# Nanobody variants against an Enterococcus DUF1093 protein

The target is a DUF1093 domain-containing protein from Enterococcus.

Target sequence: MKKILVTLGMLILAVGGYFGYKYYANTYQAVTAYALTPEKVPTAHQTVDQSGNKIDGWTSYDYTFEFIKQNGEKEIMTYELSGENVTPFAPNTLIKAEISHTRIVSGPNEIKQSEIPATILAELE

Starting nanobody, numbered sequentially along the chain: AVQLQASGGGFVQPGGSLRLSCAASGFTFSNYGMGWFRQAPGKEREFVSYISRSGDITYYEDSVKGRFTISRDNSKNTVYLQMNSLRAEDTATYYCAAIYIRRGISIREPYDYWGQGTQVTVSS

Predicted structure:
């Protein structure tokens, strides 16, 4: 009886630990990925917070990037570029970011063609 | 309270068409990207389509490209999925979902709000 209860408790902890690790890995463990900015520059709009209230003096540009990870896997990520004096990316600009399965962890930043692996560059074209 | 009410499902023969609607309330709809997902019995829920909050950017899973069209009407707080050339493998419960973009987030994972779904059955 007691050994069965202890074994069941240990199994629950192991399952919980596994799912906790999966969440952390999927959200924060990032790899380098590359994309091209859209051919059409997004239309500027008034920045609002999640409740819809205006953030005075801020402008936003909405992006959706098709990232290619170093391993060749693709991930489609949304991104809001916002700020008081923000300038949108130029069309068809090469960018790099660190992305997890679910998030852009850092970036995106503009890069030169020489900074991207040739195989990934060919796939972006 | 947040609600995403999906409708427009039904029975249809292969090659037929359906138009799904998803009416939103309880949040600022025009501030969210919207997605459609589907789940067949015994299978994992899968991404179908995404539309940006302005409606000018769309994405489709490869299996539905050219057959499905996502659209939205922010004045009616509604997202749509036009499904043409339906096949038996499209049979599933279809869910609409909303995602708030604060920092970069995958359009396939995870959305903030989910609808209850509407059943689509494609059978001869």
């Amino acid at each position: 009886m007691k050994k069965i209860l202890v074994t069941l408790g240990m199994l629950i902890l192991a399952v919980g630990g596994y799912f906790g690790y999966k969440y952390y890995a999927n959200t924060y463990q990032a790899v380098t990925a590359y994309a091209l900015t859209p051919e059409k520059v997004p239309t500027a709009h008034q920045t609002v917070d999640q409740s819809g209230n205006k953030i005075d003096g801020w402008t936003s540009y909405d992006y959706t990037f098709e990232f290619i990870k170093q391993n060749g896997e693709k991930e489609i990520m949304t991104y809001e570029l916002s700020g008081e004096n923000v300038t949108p990316f130029a069309p068809n600009t090469l960018i790099k970011a660190e992305i997890s399965h679910t998030r852009i962890v850092s970036g995106p930043n503009e890069i030169k063609q020489s900074e991207i692996p040739a195989t990934i560059l060919a796939e972006l074209e | 309270a947040v609600q995403l009410q999906a409708s427009g499902g039904g029975f249809v023969q292969p090659g037929g068409s359906l138009r799904l609607s998803c009416a939103a309330s309880g949040f600022t709809f025009s501030n969210y990207g919207m997605g459609w997902f589907r789940q067949a019995p015994g299978k994992e829920r899968e991404f179908v389509s995404y539309i940006s909050r302005s409606g000018d950017i769309t994405y489709y899973e490869d299996s539905v490209k050219g057959r499905f069209t996502i659209s939205r009407d922010n004045s009616k707080n509604t997202v749509y999925l036009q499904m043409n050339s339906l096949r038996a493998e499209d049979t599933a419960t279809y869910y609409c979902a909303a995602i708030y973009i604060r920092r970069g987030i995958s359009i396939r994972e995870p959305y903030d709000y989910w609808g209850q779904g509407t059943q689509v059955t494609v059978s001869s």

Every structure and every change in binding described here comes from a computational prediction, with nothing measured at the bench.

## 1. I101->S and I107->T

Two CDR3 isoleucines become smaller and more polar. I101 rests against target T78 and Y79, while I107 lies against target I76 and shares a backbone hydrogen bond with it. Predicted binding is sharply reduced, and the starting design remains the incumbent.

The mutant cannot be placed reliably on the target. Loss of hydrophobic contact along this target strand is a plausible cause, though either mutation could be responsible.

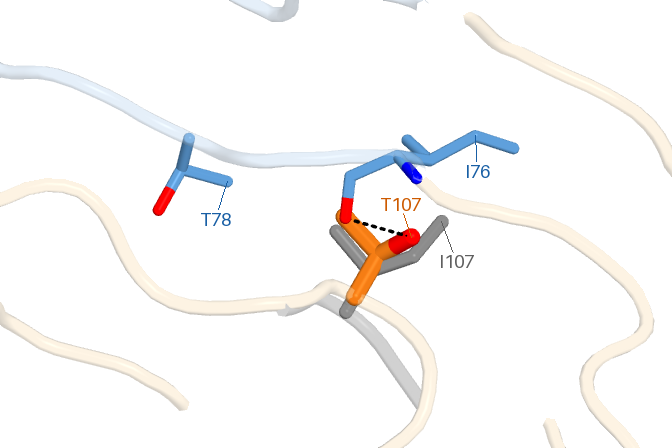
I107->T beside target I76 and T78, with the old side chain in gray, the new one in orange and target residues in blue. Here and below, any dashes link polar atoms that lie close in one sampled model; some don't hold up in repeat predictions, and the text doesn't count them.

## 2. R102->L

Leucine replaces a CDR3 arginine that has no steady partner on the target. Predicted binding is essentially unchanged, so the incumbent keeps its arginine.

L102 only grazes target E80. Elsewhere, binder N31 gains a hydrogen bond to the backbone of target Q50, and binder R53 loses one to target H45. The charge at 102 seems to contribute little in this background.

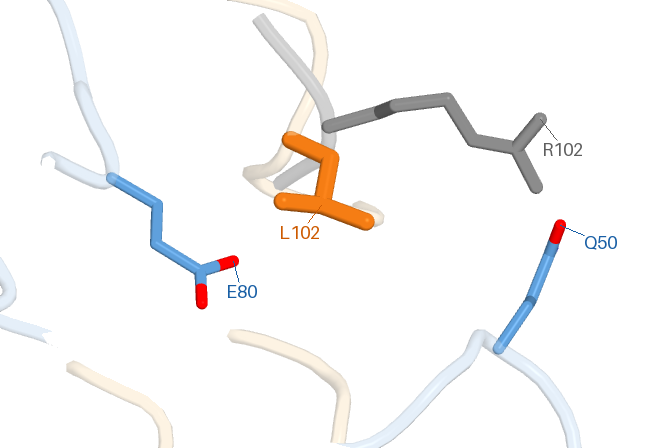
R102->L with target Q50 and E80.

## 3. T28->F, Y100->H and I107->E

In CDR1, T28 hydrogen-bonds to the backbone of target S51. In CDR3, Y100 lies against target D49 and Q50 and bonds to the Q50 backbone, while I107 pairs with target I76. Changing all three gives a large predicted loss, and none is kept.

No dependable pose emerges. Phenylalanine cannot replace the threonine hydroxyl, and glutamate would put a charge against the hydrophobic target I76, but the individual costs cannot be separated.

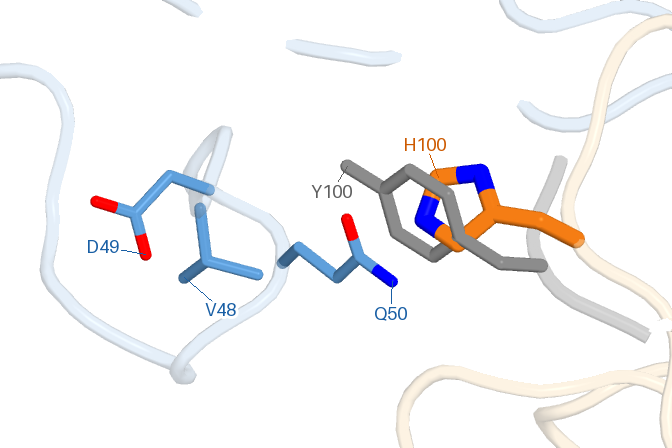
Y100->H with target V48, D49 and Q50.

## 4. G104->W, S106->H and P110->S

All three mutations fall in CDR3. G104 shares a backbone hydrogen bond with target I104, and P110 brushes target T102. S106 nestles among target E75, M77 and T102, hydrogen-bonding to E75 and, backbone to backbone, to T102. Computed binding goes down steeply, and the incumbent stands.

The complex is too uncertain to read contacts from. Two rings in place of glycine and serine may simply crowd a loop that runs close to the target.

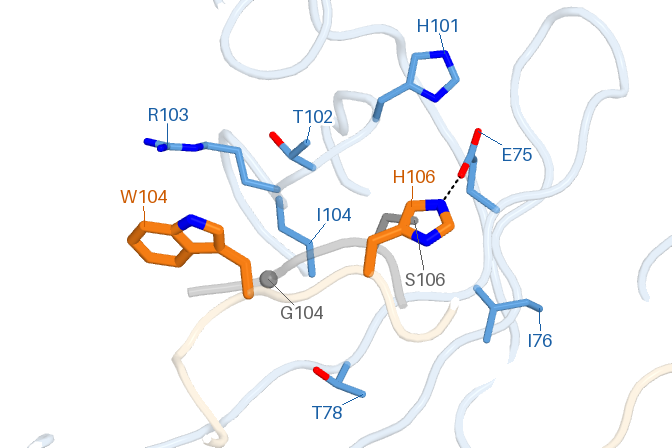
S106->H and G104->W with target E75, I76, T78 and H101 through I104.

## 5. G104->Q, I105->F and E109->Q

Within CDR3, G104 and I105 use their backbones to hydrogen-bond to target I104 and T78, respectively, and E109 leans on target T102. The mutant shows a large predicted loss and is set aside.

Its position on the target is unresolved. Added bulk at binder 104 and 105 could hold the two backbones apart, although removing the charge at 109 may also matter.

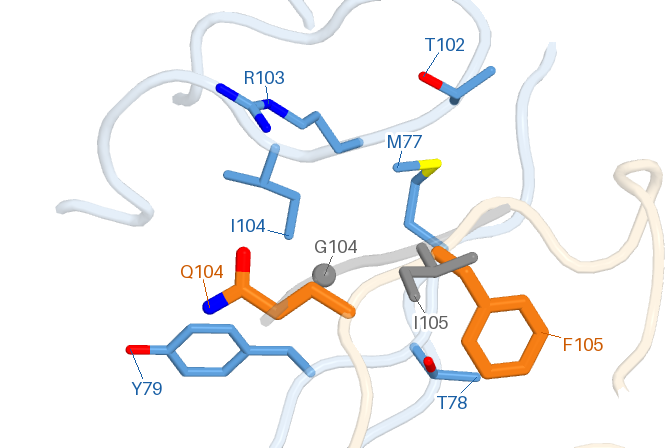
I105->F and G104->Q with target M77 through Y79 and T102 through I104.

## 6. T28->H, Y32->G and I107->Y

T28 and Y32 tie CDR1 to a target loop through hydrogen bonds to the S51 backbone and to Q50, while I107 in CDR3 covers target I76. Predicted binding is greatly reduced, leaving the incumbent in place.

The prediction settles on no trustworthy arrangement. Stripping away the Y32 ring while enlarging residue 107 may disturb two parts of the interface at once.

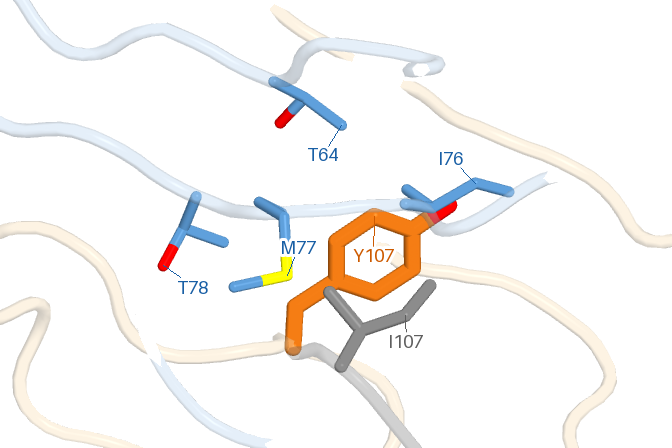
I107->Y with target T64, I76, M77 and T78.

## 7. I57->Q and G104->Q

Glutamine replaces both I57 in CDR2, which touches target T64, and G104 in CDR3, the backbone partner of target I104. Computed binding goes down, and neither mutation is carried forward.

Q57 hydrogen-bonds to target D62 and T64 and lies against Y63 and T64. Q104 keeps the backbone bond and adds packing and hydrogen bonding with target I104, while binder D56 reaches target T43. However, binder I101 loses its packing against target T78, S106 its packing against target T102, and R53 its hydrogen bond to target H45. The new polar contacts may come at the price of a less well seated CDR3.

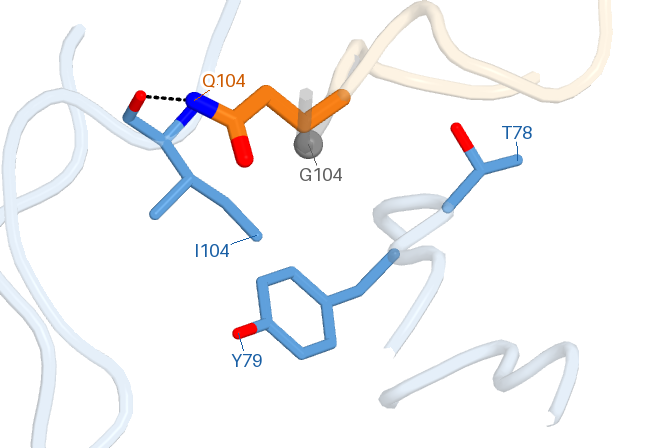
G104->Q with target T78, Y79 and I104.

## 8. N31->Q, I99->L and I105->G

N31 in CDR1 hydrogen-bonds to the backbone of target D49. In CDR3, I99 has no steady contact, and I105 holds target T78 through its main chain. Predicted binding is improved, and the mutant becomes the incumbent with all three mutations.

Q31 now rests on target V48, L99 just reaches target T78, and G105 preserves the hydrogen bonding to T78. Binder R102 comes against target E80, while G104 loses its bond to target I104. The isoleucine side chain at 105 appears dispensable, and glycine may let the loop settle better, but the gain belongs to the three mutations together.

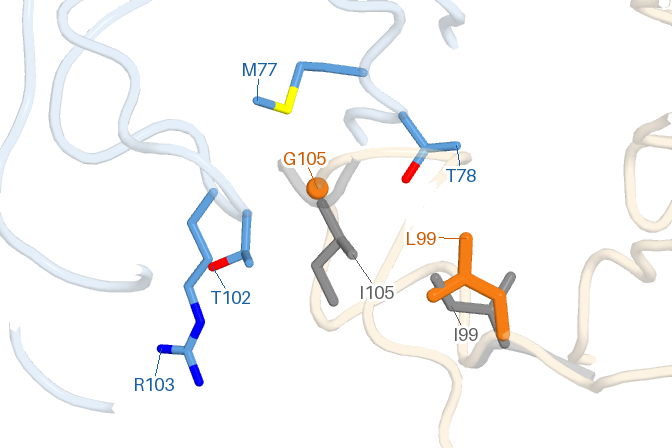
I105->G and I99->L with target M77, T78, T102 and R103.

## 9. Y50->F and Y100->D

In the new incumbent, Y50 of CDR2 only skims target T78, while Y100 of CDR3 lies against target Q50 and bonds to its backbone. Computed binding stays about level, and both tyrosines are retained.

F50 makes the same glancing contact, and D100 finds no steady partner. Binder T28 and Y32 lose their hydrogen bonds, and R102 loses a salt bridge with target E80. New packing, of binder I101 on target D62 and R102 on target Q50, may compensate.

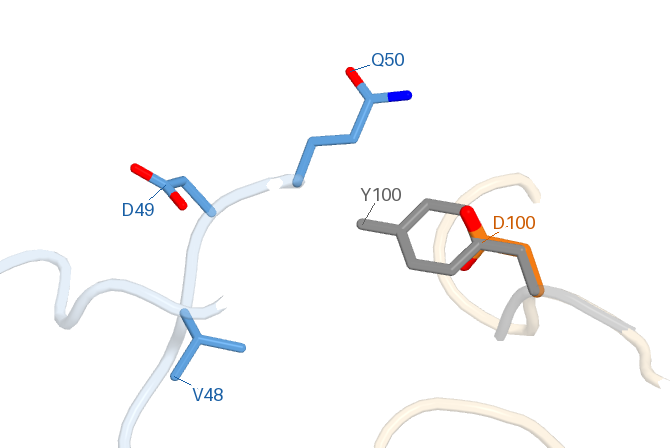
Y100->D with target V48, D49 and Q50.

## 10. R102->S

R102 in CDR3 lies against target E80 and forms a salt bridge with it. Shortening it to serine gives a predicted gain, and S102 enters the incumbent.

The serine still touches target E80 and now hydrogen-bonds to it. The backbone of binder I101 gains a bond to target T78, although S106 loses contact with target M77. A salt bridge can be worth little once a long, flexible side chain is ordered and desolvated, so a compact residue may suit this spot better.

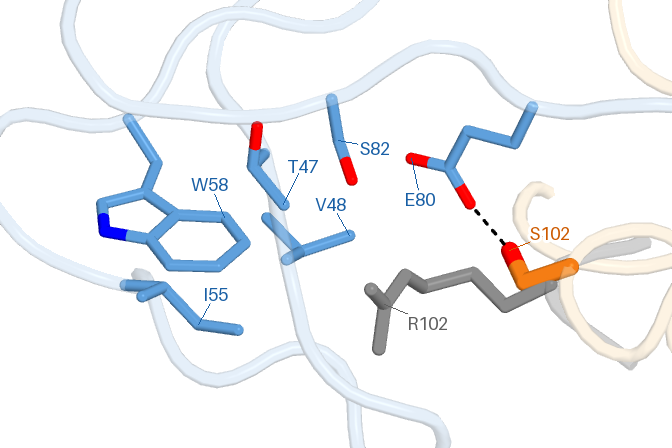
R102->S with target E80 and the surrounding T47, V48, I55, W58 and S82.

## 11. S102->N

The serine that hydrogen-bonds to target E80 becomes a somewhat larger amide. Predicted binding is reduced, so the incumbent keeps serine.

N102 loses that bond and hardly meets E80, and the return of binder S106 to target M77 does not make up the difference. Polarity alone seems insufficient here; asparagine probably has the wrong size or geometry.

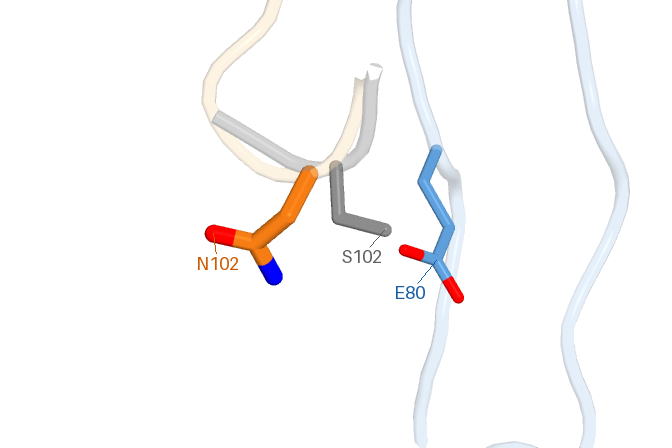
S102->N beside target E80.

## 12. Q31->Y and R103->W

Q31 in CDR1 rests on target V48, and binder R103 in CDR3 sits near another positive charge, the target's own R103. With aromatic residues at both positions, computed binding goes down markedly, and the mutant is dropped.

Y31 touches target V48 and G52, W103 brushes target Q50, and binder S106 regains target M77. With a like-charge pairing also removed, these contacts do not explain the loss.

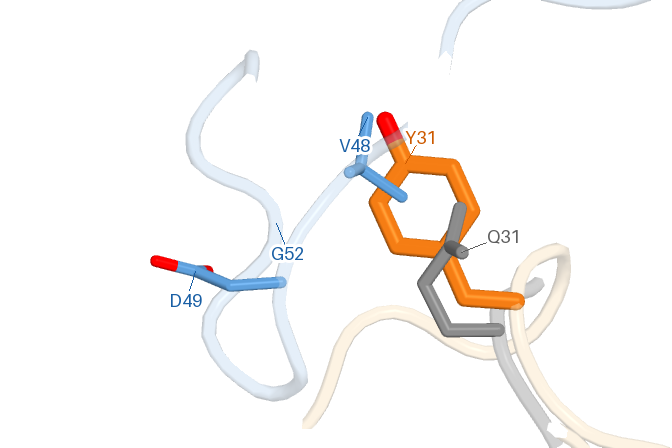
Q31->Y with target V48, D49 and G52.

## 13. S102->G and P110->A

Two CDR3 residues shrink: S102, which touches and hydrogen-bonds to target E80, and P110, which sits against target T102. Computed binding goes up, and this double mutant takes over as the incumbent.

G102 scarcely contacts target E80, while A110 keeps the packing on target T102. The bond from the binder I101 backbone to target T78 disappears, but binder T28, Y50 and S106 gain packing against target S51, T78 and M77, respectively. A more pliable loop may let the whole nanobody sit more snugly, and either mutation could supply that freedom.

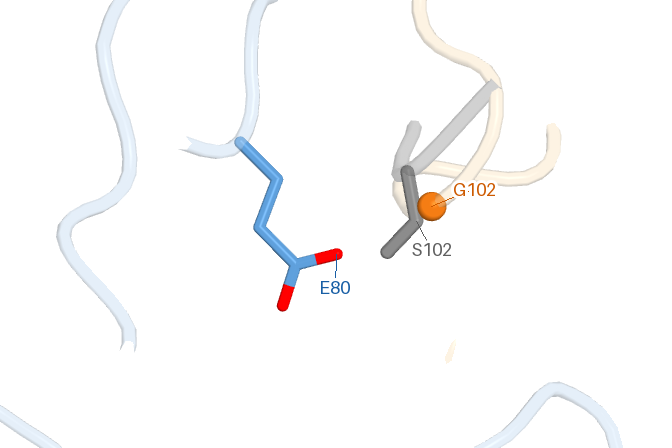
S102->G beside target E80.

## 14. Y100->V

Valine replaces the CDR3 tyrosine that lies against target Q50 and bonds to its backbone. The result is a predicted loss, and Y100 stays.

V100 still touches target Q50 but lacks the hydrogen bond. Binder Y50 loses its packing on target T78, while I57 gains some on target T64. The missing bond cannot be the whole explanation, since mutant 9 loses it too with predicted binding unchanged. The cost may depend on how the neighboring residues readjust.

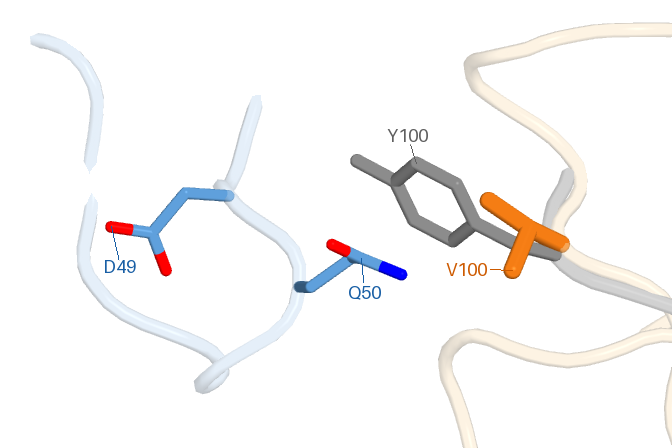
Y100->V with target D49 and Q50.

## 15. S106->L

S106 in CDR3 fits among target E75, M77 and T102, hydrogen-bonding to E75 and the T102 backbone. With leucine there, predicted binding is severely reduced, and the incumbent is kept.

The nanobody shifts, leaving L106 against target I76. Binder G105 loses its hydrogen bonding to target T78, and R53 its bond to target H45, despite new packing by binder Y32, I57 and I101. This single mutation suggests a tight polar niche, where a larger side chain with no hydroxyl displaces the neighboring backbone as well.

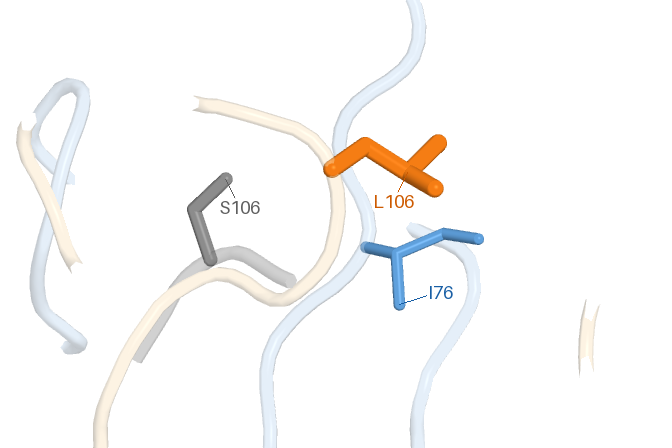
S106->L beside target I76, with the old binder laid onto the new pose.

## 16. I57->S

I57 in CDR2 makes only light contact with target T64 in the incumbent. Serine leaves predicted binding about unchanged and is not adopted.

S57 has no steady partner, and binder Y59 loses a hydrogen bond to target E66. Neither that bond nor the isoleucine side chain appears to carry much weight.

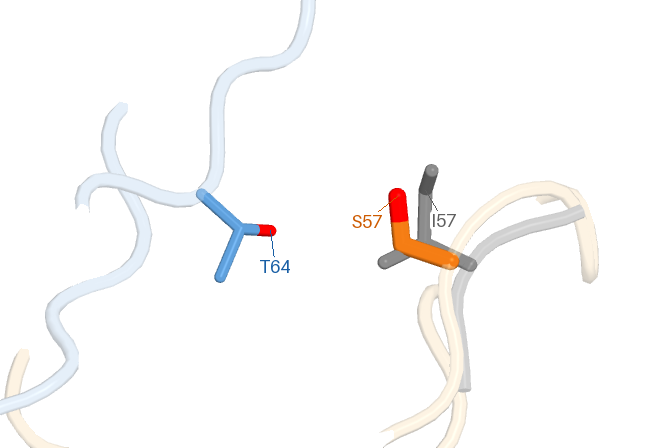
I57->S beside target T64.

## 17. Y32->S and I107->V

Y32 in CDR1 hydrogen-bonds to target Q50, and I107 in CDR3 meets target I76 through both packing and a backbone bond. Trimming the two brings a predicted loss, so the incumbent holds.

S32 no longer reaches the target steadily, whereas V107 keeps both kinds of contact. Binder T28 and S106 lose packing against target S51 and E75, respectively. The missing tyrosine is a suspect, but mutant 9 tolerates the loss of its hydrogen bond, and the shorter valine may also loosen CDR3.

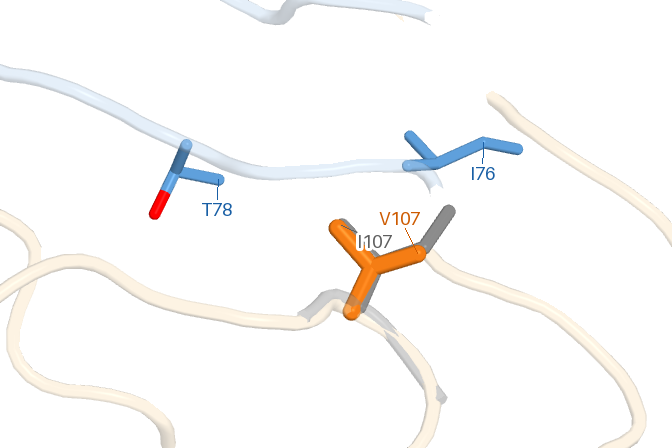
I107->V with target I76 and T78.

## What the predictions favor

The best design is mutant 13, whose predicted binding is greatly improved over the start. It carries N31->Q, I99->L, R102->G (by way of serine), I105->G and P110->A.

Final sequence: AVQLQASGGGFVQPGGSLRLSCAASGFTFSQYGMGWFRQAPGKEREFVSYISRSGDITYYEDSVKGRFTISRDNSKNTVYLQMNSLRAEDTATYYCAALYIGRGGSIREAYDYWGQGTQVTVSS

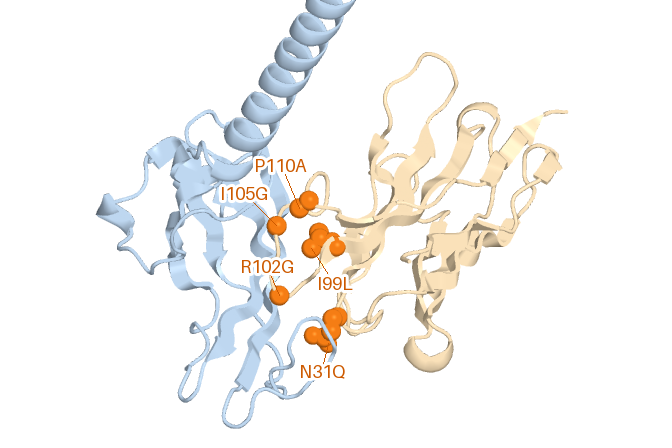
The whole final complex, with the target in pale blue, the binder in pale orange and side chains that differ from the start as orange spheres.

The predictions favor a CDR3 whose backbone pairs with the target strand, binder 105 with target T78 and binder 107 with target I76. Between them belongs a small polar residue, S106, bonded to target E75. Hydrophobic I101 and I107 cover the same strand and seem worth keeping, though neither is tested alone. Binder E109 and A110 rest on target T102.

Around this core, binder T28, Q31, Y32 and Y100 hold the target loop from V48 to S51, with tyrosine preferred over valine at 100. In CDR2, R53 supplies a positive charge for target D62 and E80, Y50 covers target T78, and Y59 covers target T64, E66 and I76.

The modelled interface does best with serine or glycine at binder 102 and accommodates glycine at 105. It disfavors bulk at 106 and, judging from combined mutations, probably at 104 and 105, as well as paired aromatics at 31 and 103. Extra contacts alone do not ensure a predicted gain: a compact CDR3 that lies close along the target strand appears to matter more.